# A nanobody against an actinomycete thioesterase-like domain

## The chains and the site

Our target was a fluoroacetyl-CoA-specific thioesterase-like domain-containing protein from Actinomycetes, shown here in what may be just one domain: MTAGTLRNRRTVTAEESAERWGNTGLDVLSTPAILGHVEQLCDAAMKPRIAEGQMTVGVAITLHHRAPVRVGRTVEYQVDAPGFARRMEFAFRLLDESGQTVCSGTHERAVIDVDAFKARMADRPVGARPANDVPARMEASG

Our starting binder was this nanobody: QVQLQESGGGLVQAGGSLRLSCAASGSILSSDIMGWYRQAPGKQREFVAISFNGATFYAGSVKGRFTISRDNAKNTVYLQMNSLEPEDTAVYYCNVYKGSRHYWGQGTQVTVSA

Structure prediction before any mutation:
Amino acid sequence: MTAGTLRNRRTVTAEESAERWGNTGLDVLSTPAILGHVEQLCDAAMKPRIAEGQMTVGVAITLHHRAPVRVGRTVEYQVDAPGFARRMEFAFRLLDESGQTVCSGTHERAVIDVDAFKARMADRPVGARPANDVPARMEASG
Amino acid sequence: QVQLQESGGGLVQAGGSLRLSCAASGSILSSDIMGWYRQAPGKQREFVAISFNGATFYAGSVKGRFTISRDNAKNTVYLQMNSLEPEDTAVYYCNVYKGSRHYWGQGTQVTVSA
Repeated sequence: MTAGTLRNRRTVTAEESAERWGNTGLDVLSTPAILGHVEQLCDAAMKPRIAEGQMTVGVAITLHHRAPVRVGRTVEYQVDAPGFARRMEFAFRLLDESGQTVCSGTHERAVIDVDAFKARMADRPVGARPANDVPARMEASG
Repeated sequence: QVQLQESGGGLVQAGGSLRLSCAASGSILSSDIMGWYRQAPGKQREFVAISFNGATFYAGSVKGRFTISRDNAKNTVYLQMNSLEPEDTAVYYCNVYKGSRHYWGQGTQVTVSA
């Protein structure tokens, strides 16, 4: 299987600022924005390899946010994709303009069959507590 | 709905370069994935490179030699292939992934001779 590396250089926008999460005065790339970008990149690396009727969903993430990057500055996302599989763990890092690592971590995604996934959701017992299922399974909706 | 037309394939000696182009018809957003795959005789089709939203993703076997680029205004994706080797001989396919569907071109032959 061929492994690959995905690279994405972005200028940090005001919409991605930590201020939007209540951190008044911190005009820097937010942790939630990083998470969203990493999910999008990993999903896009998988999408050309999955079949019609499939999608990918997030399963897990670790994220170490080590240094700030101001709105208006550039960051480069680098994502190492393993060989393609129905469950994949990506390693990622963010580099600032000086080439220093400002964030790093891992992200795990799984391929699901959309119709089968919807059928399992329809069969859940009435009154089941989805919150109990969610904490016991570190699974993000896709 | 999406139609793809590749061009730029041909015969080249090892160490040479080629540039592939692929024009897409239809509505293609910058967030839609455009890219290249290849299939050598007797082998499975393999990923070469994709581009979406300014991101690029390369197979390890072509990293540093191939460069994908994209002109969103023209719905066109390019593959600049440098330092070509006989092992790069294959039919190269343009691909668009949009709306959870793959659209494929007819392919263009690249032959690299020793």

Residues are numbered sequentially along each chain, with no antibody numbering scheme. All the structures and binding changes you will meet were computed from modelled interfaces, and none was measured.

The site had two neighboring parts. The nanobody's CDR2 lay along the target's N-terminal strand, G4 to N8. Next door, a helical stretch of the target from L41 to P48, followed by E52 in a loop, met side chains from all three CDRs. Each variant was made from the current lead, initially the starting nanobody, and judged against it.

## From the strand to the helix

We begin with three mutations made together: F57M, S100R and H102L. Binder F57 had rested on target G4, T5, L6, A45 and A81. S100 had grazed target E52, and H102 had sat on target P48 while hydrogen bonding to the backbone of target P48 and I50.

The combination was predicted to be very helpful and became the current lead. M57 covered target G4, T5 and L6, R100 only skimmed the target, and L102 kept the P48 contact without the hydrogen bonds. The binder's own I50 came away from P48. A flexible methionine may suit the strand, and leucine the nonpolar proline ring, but the gain cannot be assigned to any one mutation.

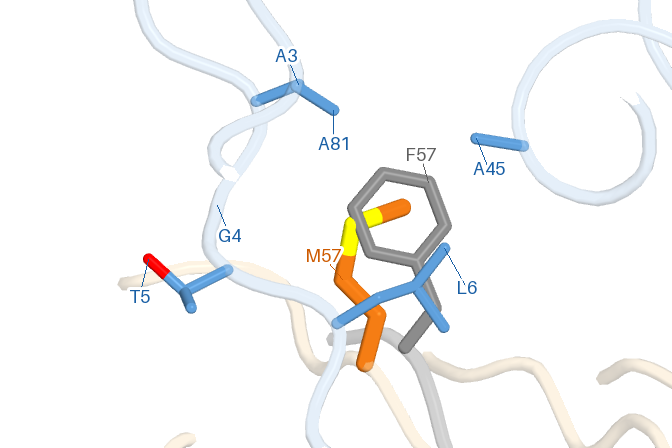
F57M beside target A3, G4, T5, L6, A45 and A81, with the old side chain in gray, the new one in orange and target residues in blue. Throughout, dashed lines are the polar contacts of just the one model drawn; some don't hold up in repeat predictions, and the text doesn't count them.

G54N added a side chain in CDR2 where glycine had only brushed target R7 and N8. It was predicted to be harmless, with no real gain, so the lead stayed. Asparagine brushed the same residues, suggesting a position at the edge of the interface.

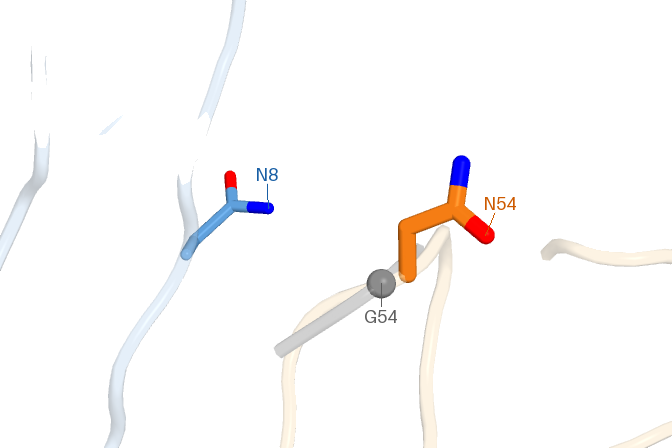
G54N near target N8.

In CDR3, Y97K replaced a tyrosine that lay against target K47. The prediction was that this was harmful. Lysine still touched K47 and even hydrogen bonded to the backbone of target K47 and I50. Those bonds probably could not repay the loss of a broad ring and the placing of one positive charge beside another.

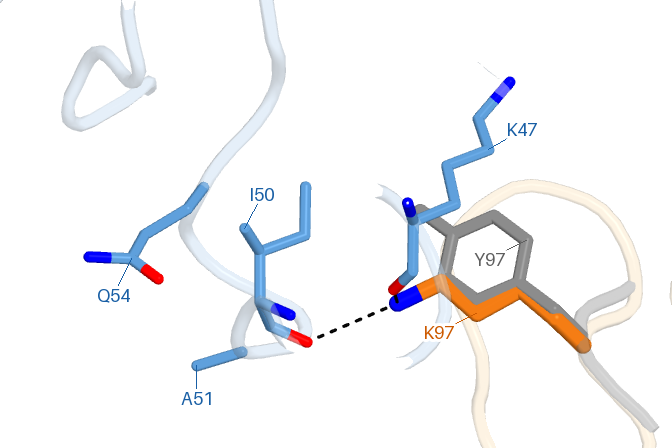
Y97K among target K47, I50, A51 and Q54.

R101K changed the arginine that leaned on target E52 and formed a salt bridge with it. This swap came out as harmless in the prediction and was not adopted. Lysine stayed against E52 without the bridge, so a nearby positive charge may have been enough.

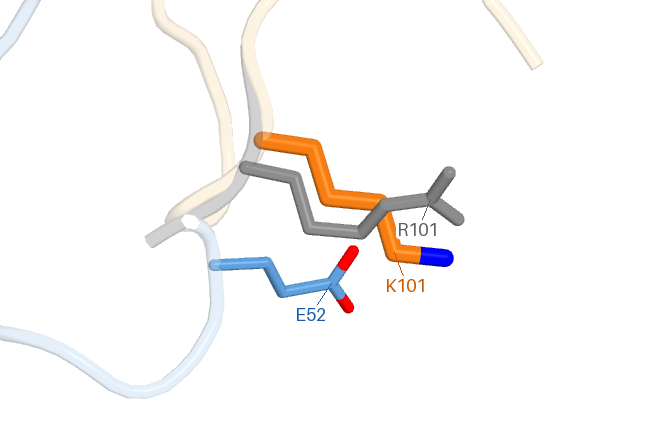
R101K next to target E52.

Y97G removed the side chain that rested on target K47 altogether. It was predicted to be severely harmful, and the nanobody could no longer be placed reliably. Taken with the lysine result, this suggests that the ring was an important support against the helix.

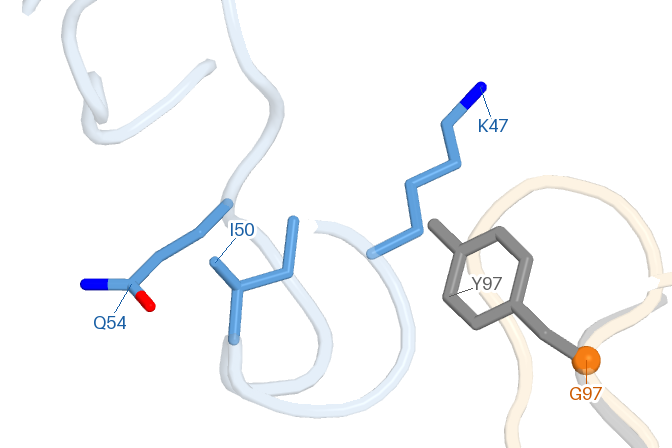
Y97G laid onto the earlier design's pose, with target K47, I50 and Q54.

L102F put an aromatic ring in place of the leucine on target P48. The model judged it harmful. Phenylalanine lay on target I50, A51 and E52 instead. Binder Y37 and I50 moved onto P48 as I33 left it, and M57 reached target A45. The ring may have been too bulky for the leucine's spot, and the new contacts apparently did not compensate.

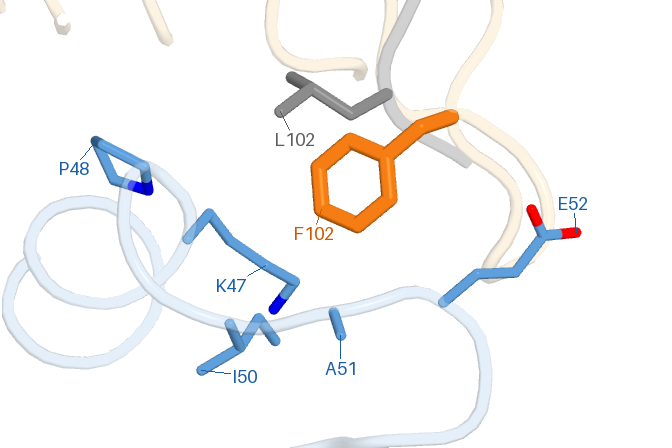
L102F with target K47, P48, I50, A51 and E52.

## Around target R7 and P48

T56Y changed a CDR2 residue whose backbone was hydrogen bonded to that of target R7. It was predicted to be helpful, and this variant became the current lead. Tyrosine preserved the backbone pairing and also laid its side chain against R7. An aromatic face suits arginine's long chain and flat, charged tip, which plausibly explains the gain.

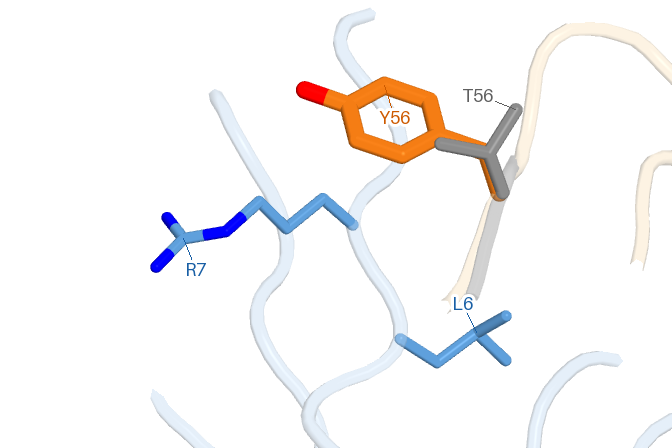
T56Y alongside target L6 and R7.

N53T replaced an asparagine in only faint contact with target N8. The predicted effect was harmful. Threonine touched N8 just as faintly, and binder G54 even gained a backbone hydrogen bond to it. The contacts do not explain the loss, though asparagine may favor a turn shape that branched threonine resists.

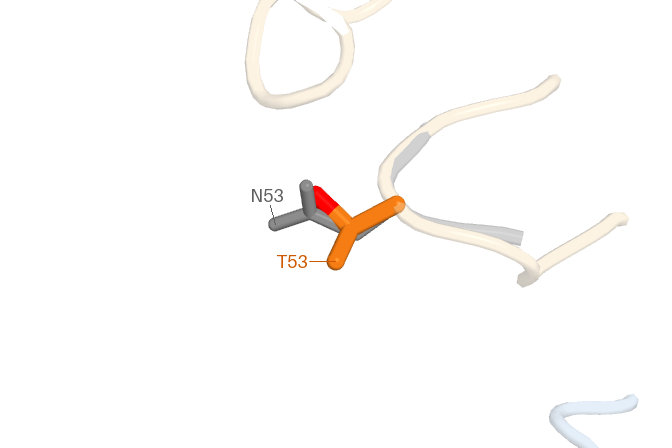
N53T, with no target residue close enough to be drawn.

The next variant combined R100H, R101K and L102V. In the lead, R100 grazed target E52, R101 formed the salt bridge with it, and L102 covered target P48. Together the mutations were predicted to be very harmful.

The nanobody shifted. H100 paired backbones with target G53 and touched V114, while K101 and V102 only skimmed target E52. Binder Y37, F47 and I50 met P48, but along the strand F52 lost target L6, Y56 its side-chain contact with R7, and M57 its contact with G4. Loosening CDR2 may have been the cost. R101K had been tolerated alone, which casts suspicion on the other mutations or the combination.

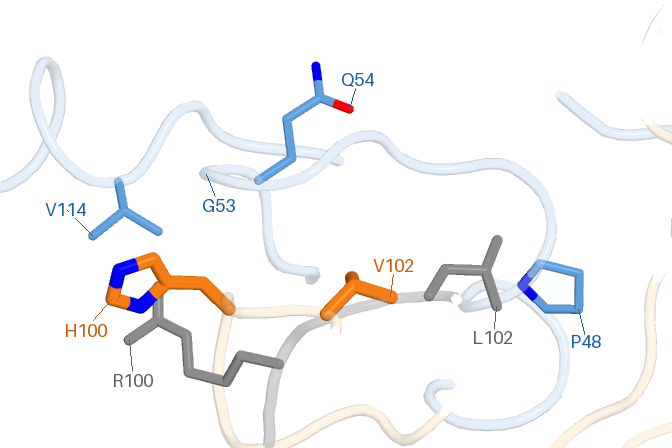
R100H and L102V with target P48, G53, Q54 and V114.

Y56E offered target R7 an opposite charge in place of the ring lying against it. This was predicted to be harmful. The backbone pairing survived, but the side-chain contact disappeared and no salt bridge formed. Covering this arginine seemed to matter more than matching its charge.

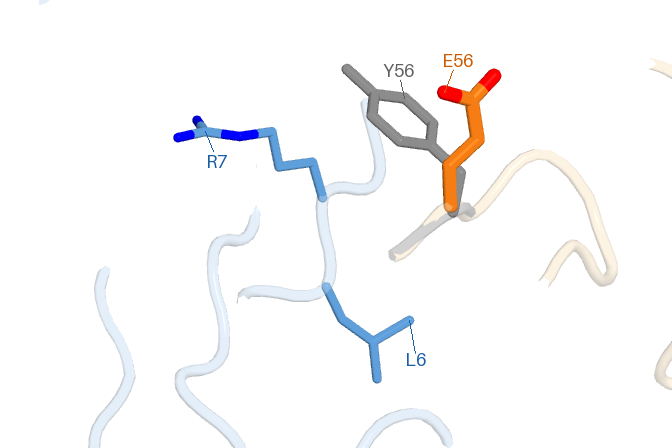
Y56E beside target L6 and R7.

L102K exchanged the leucine on target P48 for a longer, charged residue. It too was harmful in the prediction. Lysine stayed on P48 and hydrogen bonded to the backbone of target P48 and I50, much as the original histidine had. Burying a charged group there probably cost more than the bonds returned.

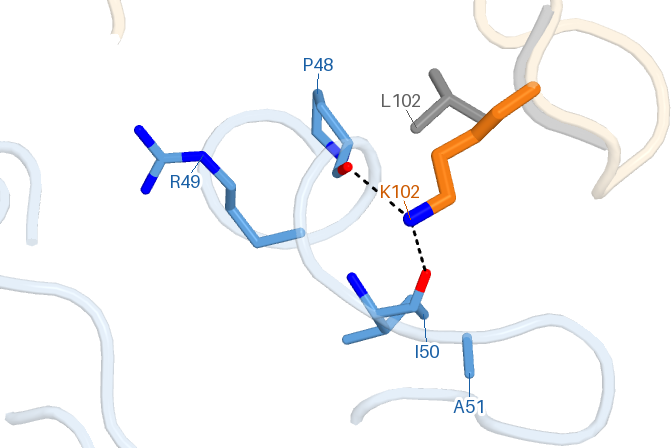
L102K with target P48, R49, I50 and A51.

S31G, Y56I and L102H then came together. Binder S31 had no consistent contact, Y56 lay on target R7, and L102 lay on target P48. The model rated the set as strongly harmful.

G31 also made no lasting contact, and I56 kept only the backbone pairing. H102 sat on P48 and hydrogen bonded to the backbone of target K47 and I50. Binder Y37 and I50 joined it on P48, with Y37 adding a hydrogen bond. Losing the ring at 56 and the nonpolar side chain at 102 would fit the single mutations, but the blame cannot be divided.

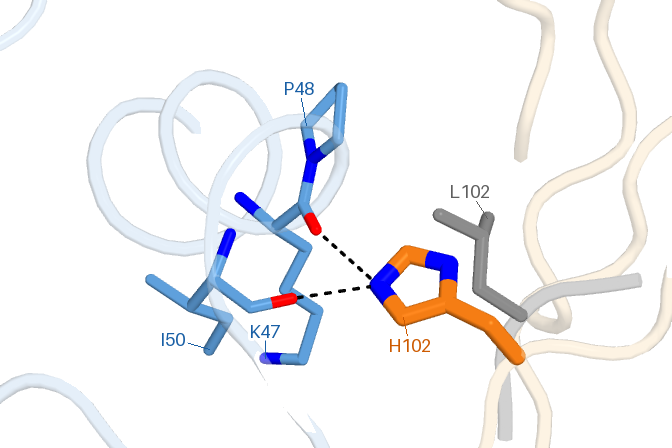
L102H with target K47, P48 and I50.

## CDR2 and the N-terminal strand

G54D placed an acid where glycine had brushed target R7 and N8. It was predicted to be harmless, and the lead was unchanged. Aspartate also came within reach of target R9, but all its contacts were faint. As with asparagine, the side chain seemed too peripheral to matter.

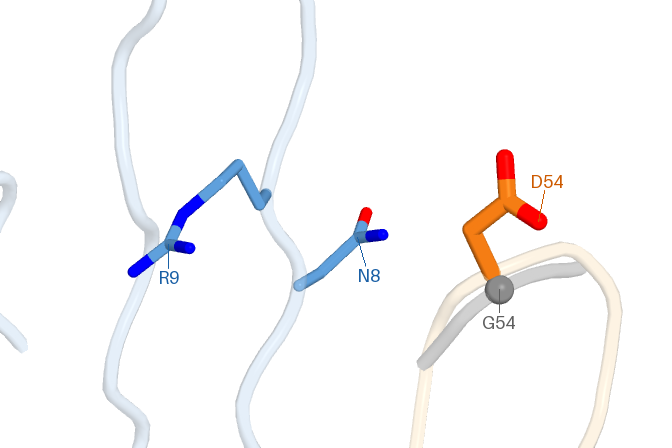
G54D near target N8 and R9.

N53F put a large ring where asparagine had just grazed target N8. The predicted harm was large. Phenylalanine also only grazed N8, so again the contacts offer no explanation. With threonine also disfavored, asparagine may have been serving the loop's own structure.

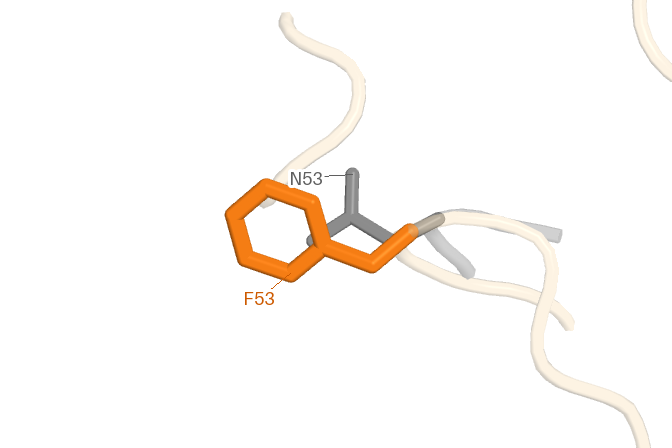
N53F, with no target residue near enough to be drawn.

M57R introduced a charge where methionine lay across target G4, T5, L6 and A81. It was predicted to be highly harmful, and no trustworthy binding arrangement emerged. This largely nonpolar patch had accommodated both phenylalanine and methionine, and it probably offered little to offset burying an arginine.

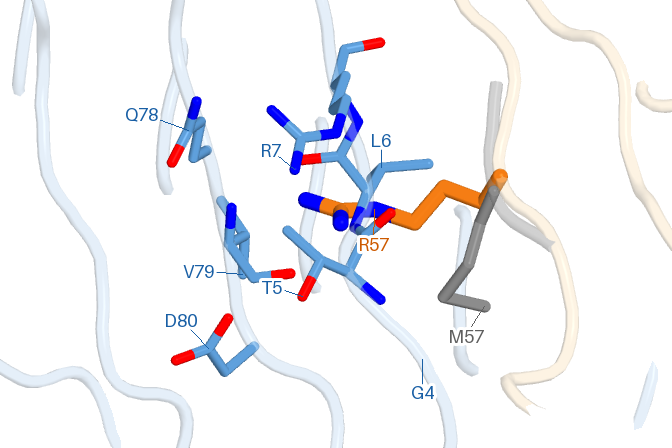
M57R laid onto the earlier design's pose, with target G4, T5, L6, R7, Q78, V79 and D80.

A55H enlarged the small residue tucked against target N8. Here too the prediction was severe harm, with the nanobody's placement left uncertain. The likely reason is space, since a ring could push CDR2 away from the strand it paired with.

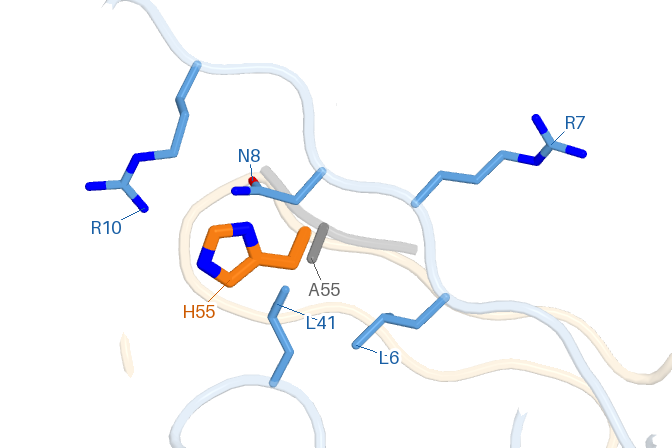
A55H among target L6, R7, N8, R10 and L41.

Another variant joined N53H, A55E and Y97Q. The old N53 and A55 had touched target N8, lightly and closely respectively, and Y97 had rested on target K47. The trio was predicted to be very harmful and gave no dependable complex. All three positions had been sensitive to other substitutions, so any or all could have contributed.

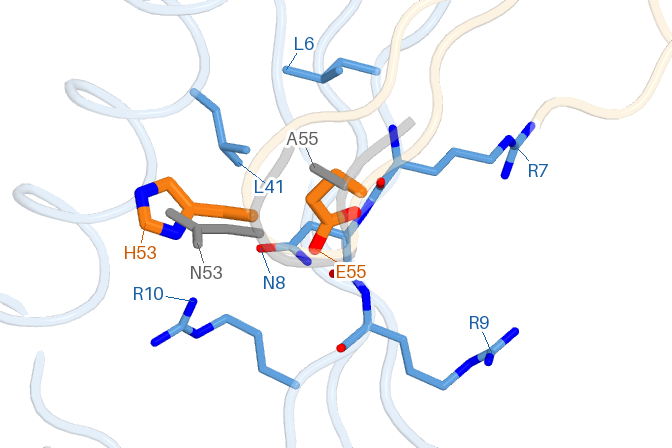
A55E and N53H laid onto the earlier design's pose, with target L6, R7, N8, R9, R10 and L41.

Y58E replaced a tyrosine that only skimmed target A3 and G4. It was predicted to be helpful and became the current lead. Glutamate itself just grazed G4, but binder G60 regained the backbone hydrogen bond to target A3 seen at the start, and Y97 extended onto target P48. The benefit may have been indirect, with removal of the ring letting the nanobody settle better.

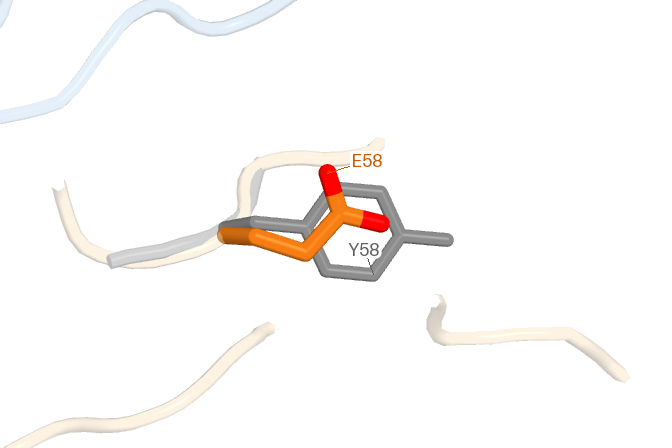
Y58E, with no target residue close enough to be drawn.

## The assembled interface

That variant was the best overall. It carried T56Y, F57M, Y58E, S100R and H102L, had a confidently modelled interface, and was predicted to bind far better than the starting nanobody.

Its sequence was: QVQLQESGGGLVQAGGSLRLSCAASGSILSSDIMGWYRQAPGKQREFVAISFNGAYMEAGSVKGRFTISRDNAKNTVYLQMNSLEPEDTAVYYCNVYKGRRLYWGQGTQVTVSA

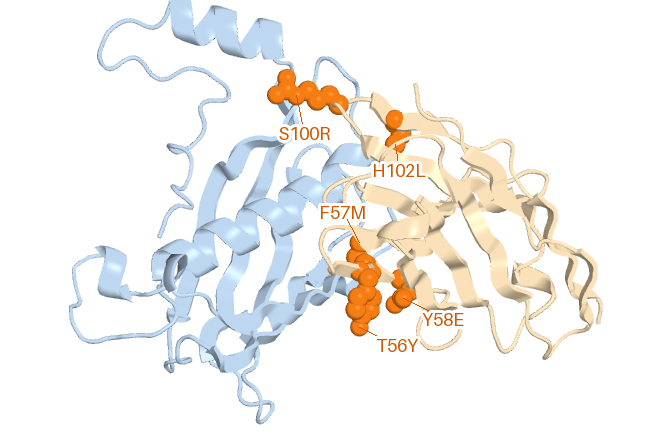
The whole final complex, with the target in pale blue, the binder in pale orange and side chains that differ from the start as orange spheres.

## What this target wants

Along the target's strand, the predictions favor backbone pairing from binder 56 to R7 and from G60 to A3. They favor tyrosine at 56 to cover R7, small alanine at 55 against N8, and an uncharged, nonpolar residue such as methionine at 57. Asparagine is preferred at 53 and glutamate over tyrosine at 58, while 54 tolerates asparagine or aspartate.

At the helix, the predictions favor the ring of binder Y97 against target K47 and P48, leucine at 102 on P48, and either arginine or lysine at 101 near E52. Binder I33 and F52 also supplied nonpolar contacts there, although neither was varied.

They argue against bulk at binder 53, 55 or 102, positive charge at 57, 97 or 102, and giving up the rings at 56 and 97. Above all, they favor a close side-chain fit over extra hydrogen bonds, which repeatedly appeared in variants predicted to bind less well.